# Mutational analysis of an antibody Fv against a Halomonas RHS repeat protein

The target is an RHS repeat domain-containing protein from Halomonas, or possibly one domain of it: RFYDEHGRPAQRIDADGSQTTLAYDEAGRLGELTLGNGAVYRFAYDAMDRLISETGPDGREQHYAYDAAGQLIERTEVNRPGPDGQPLVTRFDYDVNGRLTARHLPETDAAPASTERYQWRADGQLAGAEN

The starting Fv, numbered sequentially along each chain (H: for heavy, L: for light, with target residues unprefixed), is: VH: EVQLVESGGGLIQPGGSLRLSCVVSGFTVSSPGDSWIRQAPGKGLEWVSVIDSSGYTRYADSVKGRFTISRDSSQNTLYLQMNSLRAEDTAVYYCARDSPDGDAWGQGTLVTVSS VL: DIQMTQSPSPLSASVGDRVTITCQASQDIFDFLNWYQQKPGKAPKLLIHDATSLQAGVPSRFSGSGSGTDFTFTISSLQPEDIATYYCQQDFMLPFTFGGGTKVEIK

Predicted structure:
């Protein structure tokens, strides 16, 4: 892995010999990622430095929404319609301690809608996961 | 071989302060970033803070405003100033240095915050 | 913050078994995913970086796969010295969050 003049990861040589490149905005946040195959991803952030948009090379966009506590509650694949022509939306549920308890996957052409559920022990360790 | 040794841990009352030190020795090319990571007894790992080669610092929300990461001019000693300590800060504190050959971790220093 | 969810935990297996641990990120982290091994009383040791790349000196029975949000760590043939707790960590965005850990035990 190679670093920029500010000590941040800027380049990685992938196992196949190709190069992944990372570029940062003025605030030091990842602004652009170029993968070894040349695919370019761009990122946008809100005023709290949370990722709100990811734009890929093929026009795919992912949008992220957060609750008042700053937890990720929704991911939307804007330019990839589902079977009903609507954007693909994944939703996330949390318990009162902020631990992820469910991920609600949307229906796709390849798979029906499903829910992955997570069970937590009193000591805070994950007790189980099911989908 | 890069070696990191933490010190400065101990027993402290809530509201107290401690300063942890991490001395880095051995061969190293450059340090793009140094970190503190903590682990409460019997629990998982939690990232605490990072300082990069240009001095840019970031903190976990749970410690922001109370902890300060710093480094001496040689970049061979990393510090964590911990103020307003709380019982939930009780943990083993590790320092780690990122390098081109992978990361290197110290063996940790225990901080216990109890009345 | 990017949440990292590991399963199973704990995991019991016999010497020689194939052990599989999964890690799921709450958003796309591409391949910015590390796997650590921690033995009792020791600091964590990096085994796999960038989802699939083995650190120098790490036995080939360890492997990682996946990208995006779903990642898998595999021990092809469990050895007695592999008894440890394993953690995934994303290094895509600060704070660099860890999974909750998977303790691997011998039956």
């Amino acid at each position: 892995r190679f670093y920029d003049e500010h000590g941040r990861p800027a380049q990685r040589i992938d196992a196949d010999g190709s190069q992944t490149t990372l570029a940062y905005d003025e605030a030091g946040r990842l602004g652009e990622l170029t993968l070894g195959n040349g695919a370019v991803y761009r990122f946008a952030y809100d005023a709290m430095d949370r990722l709100i948009s990811e734009t890929g090379p093929d026009g795919r966009e992912q949008h992220y929404a957060y609750d008042a506590a700053g937890q990720l509650i929704e991911r939307t694949e804007v330019n990839r319609p589902g079977p009903d022509g609507q954007p693909l939306v994944t939703r996330f549920d949390y318990d009162v301690n902020g631990r992820l308890t469910a991920r609600h996957l949307p229906e796709t052409d390849a798979a029906p809608a499903s829910t992955e559920r997570y069970q937590w022990r009193a000591d805070g360790q994950l007790a189980g996961a099911e989908n | 071989e890069v070696q990191l040794v933490e010190s400065g841990g101990g027993l402290i009352q809530p509201g107290g302060s401690l300063r942890l030190s991490c001395v880095v020795s051995g061969f190293t090319v450059s340090s793009p970033g140094d970190s503190w990571i903590r682990q409460a007894p019997g629990k998982g790992l939690e990232w605490v803070s990072v300082i990069d080669s240009s001095g840019y610092t970031r903190y976990a929300d749970s410690v922001k405003g109370r902890f300060t990461i710093s480094r001496d001019s040689s970049q061979n000693t990393l510090y964590l100033q911990m103020n307003s300590l709380r019982a939930e800060d009780t943990a083993v504190y590790y320092c780690a240095r990122d390098s081109p050959d992978g990361d290197a971790w110290g063996q940790g220093t225990l901080v216990t915050v109890s009345s | 913050d990017i949440q990292m969810t590991q399963s199973p935990s704990p995991l019991s297996a016999s010497v020689g078994d194939r052990v599989t641990i999964t890690c799921q990120a709450s958003q796309d982290i591409f391949d910015f995913l590390n796997w650590y091994q921690q033995k009792p009383g020791k600091a964590p040791k990096l085994l796999i970086h960038d989802a699939t790349s083995l650190q120098a000196g790490v036995p080939s029975r360890f492997s990682g796969s996946g990208s995006g949000t779903d990642f898998t760590f595999t021990i092809s043939s469990l050895q007695p010295e592999d008894i440890a707790t394993y953690y995934c960590q994303q290094d895509f965005m600060l704070p660099f969050t860890f999974g909750g850990g998977t303790k691997v035990e011998i039956k």

All structures and outcomes described here are computed, by predicting each complex and assessing its interface, and none is measured.

(1) With L:F30Y, the Fv is less likely to bind, by the model. In the starting design, this CDR-L1 phenylalanine lies against L33, Y41 and F43, a hydrophobic patch on the target's strands. The tyrosine variant cannot be placed reliably on the target, so its contacts are unknown, but the patch may be unable to accommodate a polar hydroxyl. The starting design remains the current lead.

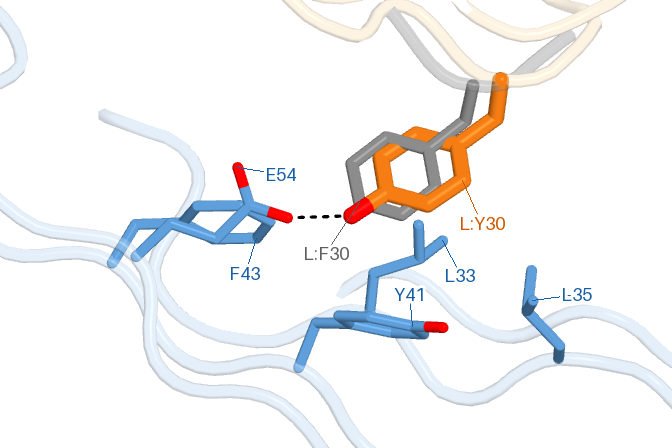
L:F30Y with L33, Y41 and F43, showing the old side chain in gray, the new in orange and target residues in blue. In every panel, a dashed line is a polar contact in that particular model; the discussion ignores those that don't recur across predictions.

(2) L:F92L comes out ahead in the prediction and becomes the current lead. In CDR-L3, phenylalanine touches L30 and F43, whereas leucine keeps only L30. Elsewhere, L:Q24 loses its hydrogen bond to E116 and L:M93 leaves Y45, while framework residue L:P8 settles against L126, G128 and A129. The smaller side chain may let the light chain seat differently, so the benefit could arise away from the mutation itself.

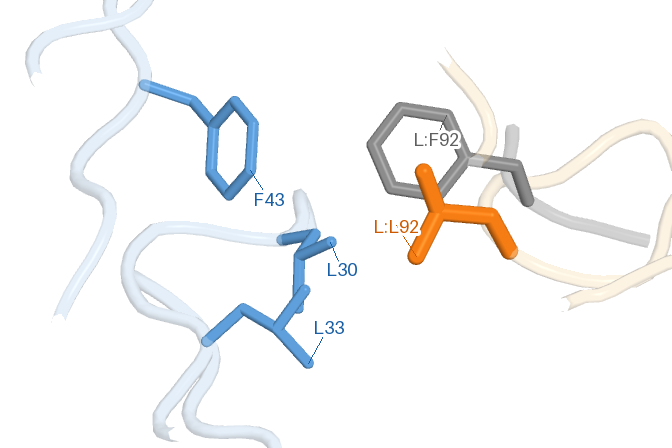
L:F92L beside target residues L30, L33 and F43.

(3) L:D31P is predicted to be severely damaging and is discarded. The CDR-L1 aspartate forms a salt bridge with R12, and with proline no dependable complex emerges. Proline removes the charge but also restricts the backbone, so it may distort the loop that presents L:F30 and L:F32 to the target.

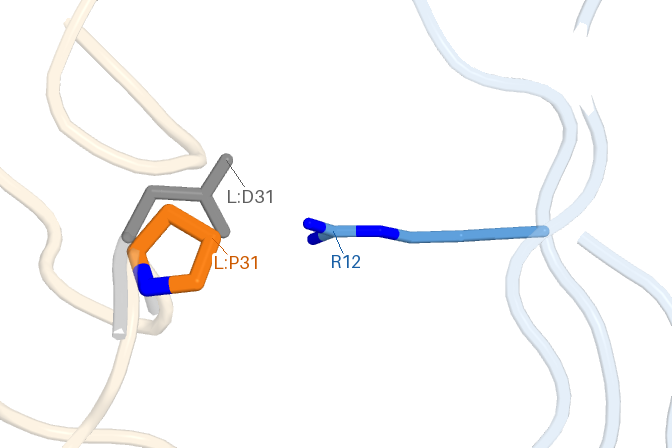
L:D31P beside target residue R12.

(4) H:D98Y/L:F30D/L:F32I falls far behind the current lead in the prediction. Before mutation, H:D98 hydrogen-bonds to Y3, L:F30 covers L33, L35, Y41 and F43, and L:F32 rests against R12, T20, L22 and L33. The model finds no convincing arrangement for the candidate. Placing a carboxylate on a hydrophobic patch is a plausible cause, although the three mutations cannot be judged separately.

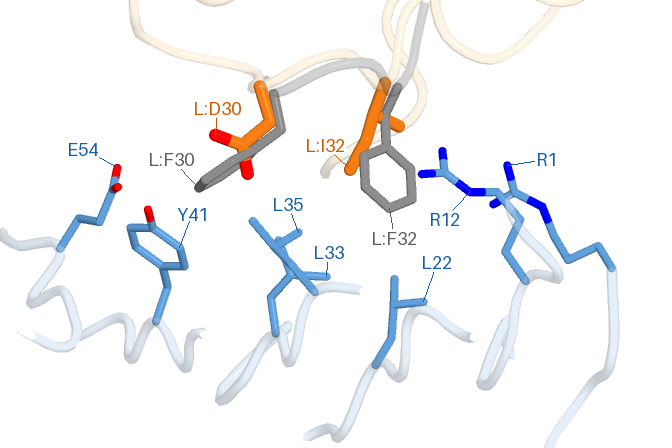
L:F30D and L:F32I, laid onto the earlier design's pose, with target residues including R12, L22, L33 and Y41.

(5) Predicted affinity is much lower for H:S30G/H:R58Y/L:F32L, which is set aside. In the current lead, H:S30 has no stable contact and H:R58 only grazes A27, G28 and R29, whereas L:F32 is well engaged. The candidate's orientation is uncertain. Loss of the L:F32 ring, shared with candidate 4, is the natural suspect but is not isolated.

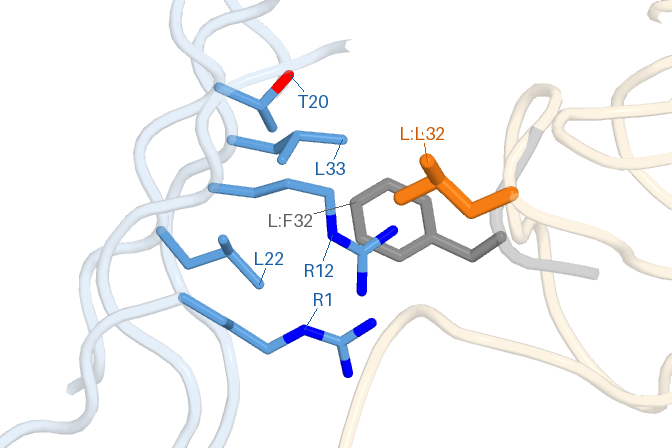
L:F32L among target residues R1, R12, T20, L22 and L33.

(6) The modelled interface deteriorates with H:R58F/L:D50Y/L:L92F, and the current lead stands. H:F58 meets H6 and G7, and the restored L:F92 meets L22, L30 and L33. In CDR-L2, L:Y50 lies against R12 and D14 but forfeits the aspartate's salt bridge to R12. H:Y56 gains E5 and L:T5 gains L100, while L:P8 loses the packing acquired in candidate 2. The added nonpolar contact apparently does not repay these losses, though no single mutation can be blamed.

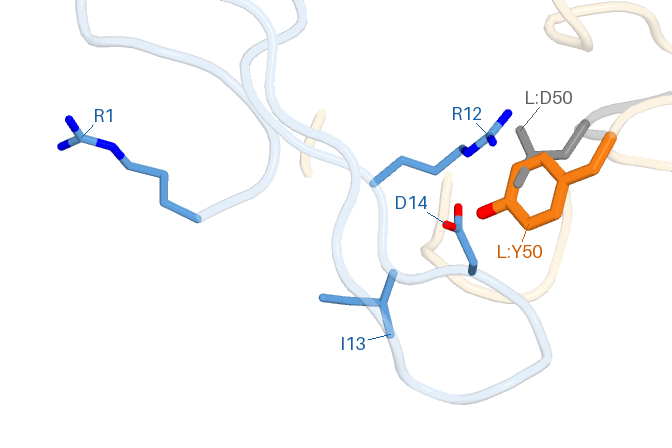
L:D50Y with target residues R1, R12, I13 and D14.

(7) L:D31S is predicted to be tolerated, but offers no clear gain and is not retained. Serine replaces the salt bridge to R12 with a hydrogen bond. A negative charge therefore seems dispensable here, which suggests that proline suffers from its backbone constraint or its lack of a polar side chain.

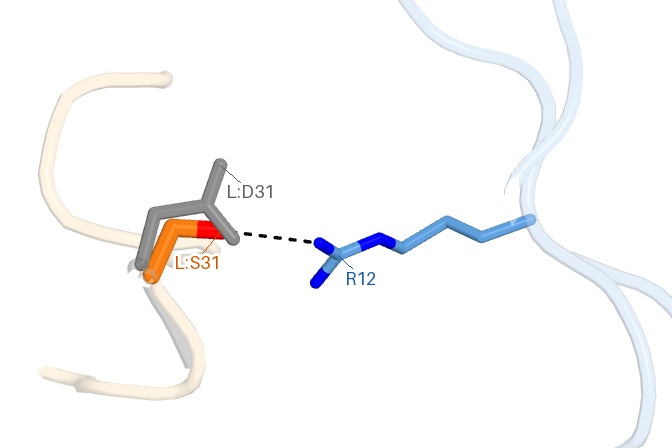
L:D31S beside target residue R12.

(8) H:D98E leaves predicted affinity about the same, so the aspartate stays. The longer CDR-H3 side chain gives up the hydrogen bond to Y3 and only brushes Y3 and P9, while L:S9 gains a hydrogen bond to Q125. Either these changes offset each other or the bond to Y3 contributes little.

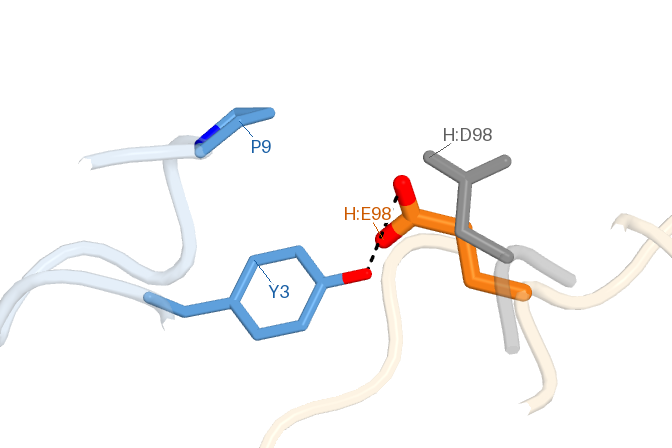
H:D98E with target residues Y3 and P9.

(9) By the model, H:R58E/L:F32L/L:D50W is far less likely to bind, and it is dropped. No trustworthy geometry is obtained. The mutations remove the L:F32 ring and the L:D50 carboxylate, both of which engage R12, and reverse the charge of the marginally involved H:R58. Every candidate that replaces L:F32 fares very poorly, although always in company with other mutations.

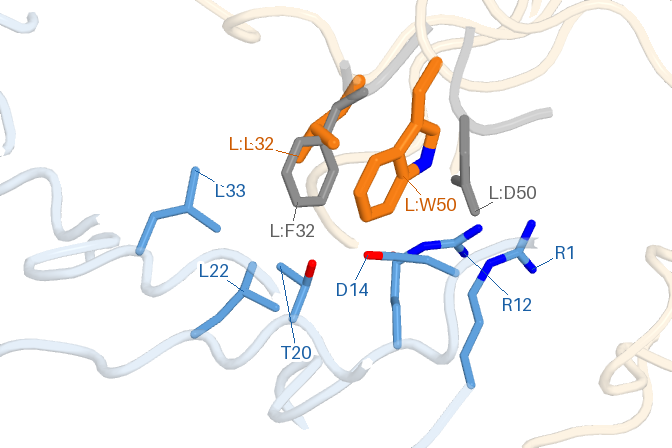
L:D50W and L:F32L with target residues including R12, D14, T20 and L22.

(10) H:P100A comes out level in the prediction and is not adopted. Neither residue makes lasting contact with the target from this CDR-H3 position. L:F32 loses its packing against R12 and T20 at no evident cost, so those particular contacts may not be essential.

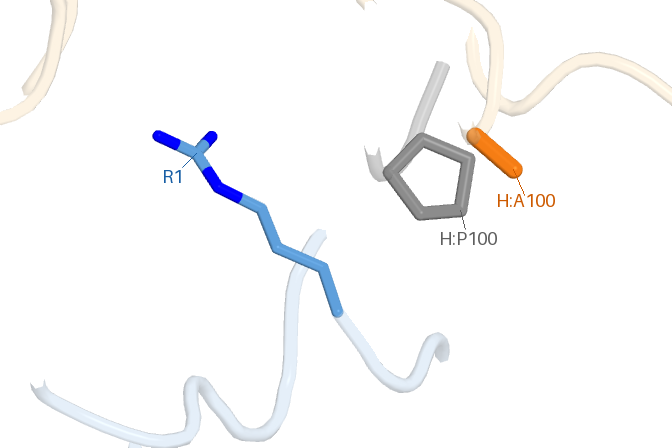
H:P100A with target residue R1.

(11) L:D28I lowers predicted affinity, leaving the current lead in place. The CDR-L1 aspartate sits close to the similarly charged E54, and isoleucine replaces this apparent repulsion with packing against E54. The local contacts thus do not explain the outcome. The withdrawal of L:P8 from L126, G128 and A129 suggests a wider shift of the light chain.

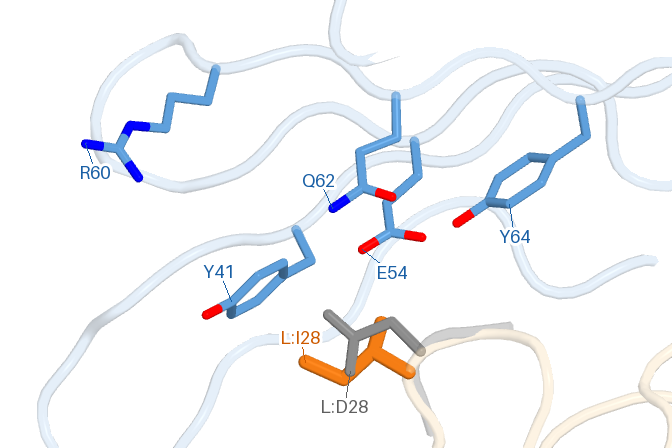
L:D28I among target residues Y41, E54, R60, Q62 and Y64.

(12) With L:D28G, the modelled interface deteriorates sharply, and aspartate is again kept. Glycine escapes the like charge of E54 but scarcely reaches Y64. L:P8 loses G128 and A129, and L:S9 loses its backbone hydrogen bond to R121. Since both a branched and a flexible replacement do worse, aspartate may help to position the loop and, with it, the framework.

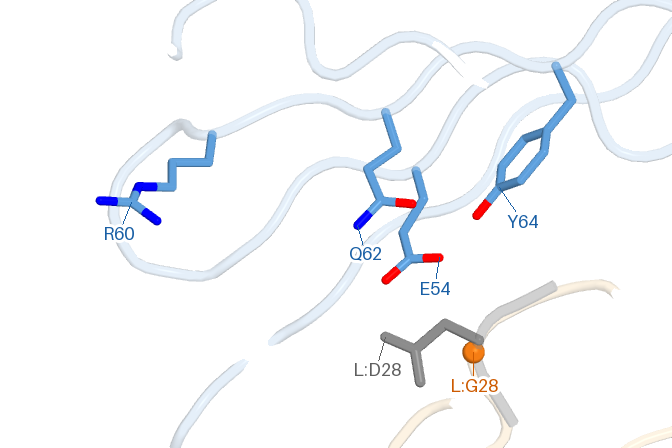
L:D28G with target residues E54, R60, Q62 and Y64.

(13) H:S53G is essentially neutral in the prediction and is not carried forward. The CDR-H2 serine hydrogen-bonds to the backbone of G7, whereas glycine has no persistent partner, and H:P32 also parts from Y3. These interactions appear to add little in this setting.

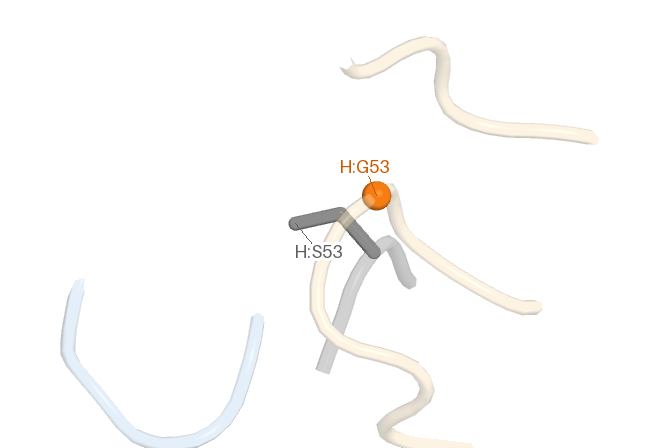
H:S53G, with the old binder laid onto the new pose and no target residue near enough to draw.

(14) H:Y56A is predicted to be strongly advantageous and becomes the current lead. The CDR-H2 tyrosine has no consistent contact, yet alanine fits against H6. H:V50 and H:D52 now reach Y3, and H:R58 hydrogen-bonds to the backbone of H6. In exchange, H:P32 and H:D98 release Y3, and L:T5 leaves Y118. The likely reading is that the bulky ring holds CDR-H2 away from the target's N-terminal loop, and that removing it permits a closer approach.

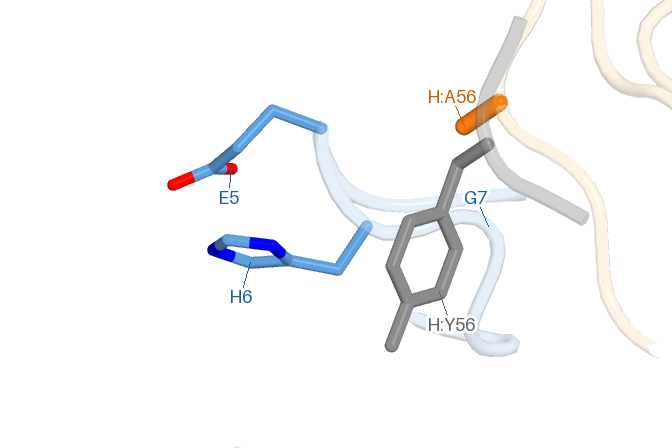
H:Y56A, with the old binder laid onto the new pose, beside target residues E5, H6 and G7.

(15) Predicted affinity is higher with H:D52V/H:D101R/L:M93L, which takes over as the current lead. H:V52 keeps Y3 and adds G7, L:L93 keeps L30 and adds Y24, and neither H:D101 nor H:R101 steadily engages the target. H:P32 regains Y3 and H:D98 forms a salt bridge with R1, while L:F32 loses L33 and L:L92 loses L30. Valine may suit the Y3 ring better than a carboxylate does, but the gain can be assigned only to the set.

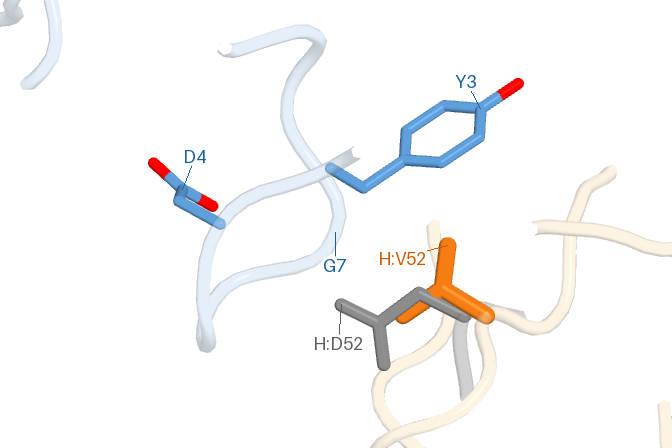
H:D52V with target residues Y3, D4 and G7.

The best design overall is candidate 15, which carries H:D52V/H:Y56A/H:D101R/L:F92L/L:M93L. It comes out far ahead of the starting design in the prediction, with a confidently modelled interface. Its sequence is: VH: EVQLVESGGGLIQPGGSLRLSCVVSGFTVSSPGDSWIRQAPGKGLEWVSVIVSSGATRYADSVKGRFTISRDSSQNTLYLQMNSLRAEDTAVYYCARDSPRGDAWGQGTLVTVSS VL: DIQMTQSPSPLSASVGDRVTITCQASQDIFDFLNWYQQKPGKAPKLLIHDATSLQAGVPSRFSGSGSGTDFTFTISSLQPEDIATYYCQQDLLLPFTFGGGTKVEIK

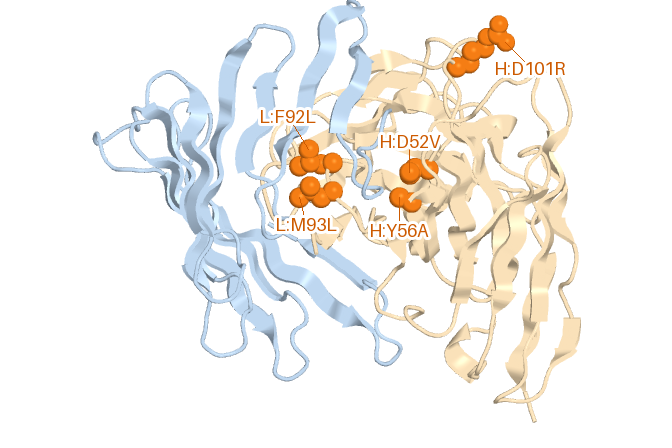
The final complex, with the target in pale blue, the binder in pale orange and side chains that differ from the start as orange spheres.

Against this target, the predictions favor a light chain that lays phenylalanines on the strands, with L:F30 on L33, Y41 and F43 and, on less direct evidence, L:F32 beside R12 and T20. Acidic residues meet the target's arginines: L:D31 and L:D50 pair with R12, L:D91 and H:D98 with R1, and L:D70 with R103, although serine suffices at L:31 and glutamate is tolerated at H:98 in an earlier lead. Leucine is preferred to phenylalanine at L:92, and framework packing by L:P8 tends to accompany the better outcomes. Facing the loop from Y3 to G7, the model favors a small residue at H:56, while aliphatic side chains at H:52 and L:93 are supported only in combination. It disfavors tyrosine at L:30, proline at L:31, isoleucine or glycine in place of L:D28 despite the neighboring E54, and combinations that replace L:F32 or put an aromatic ring at L:50.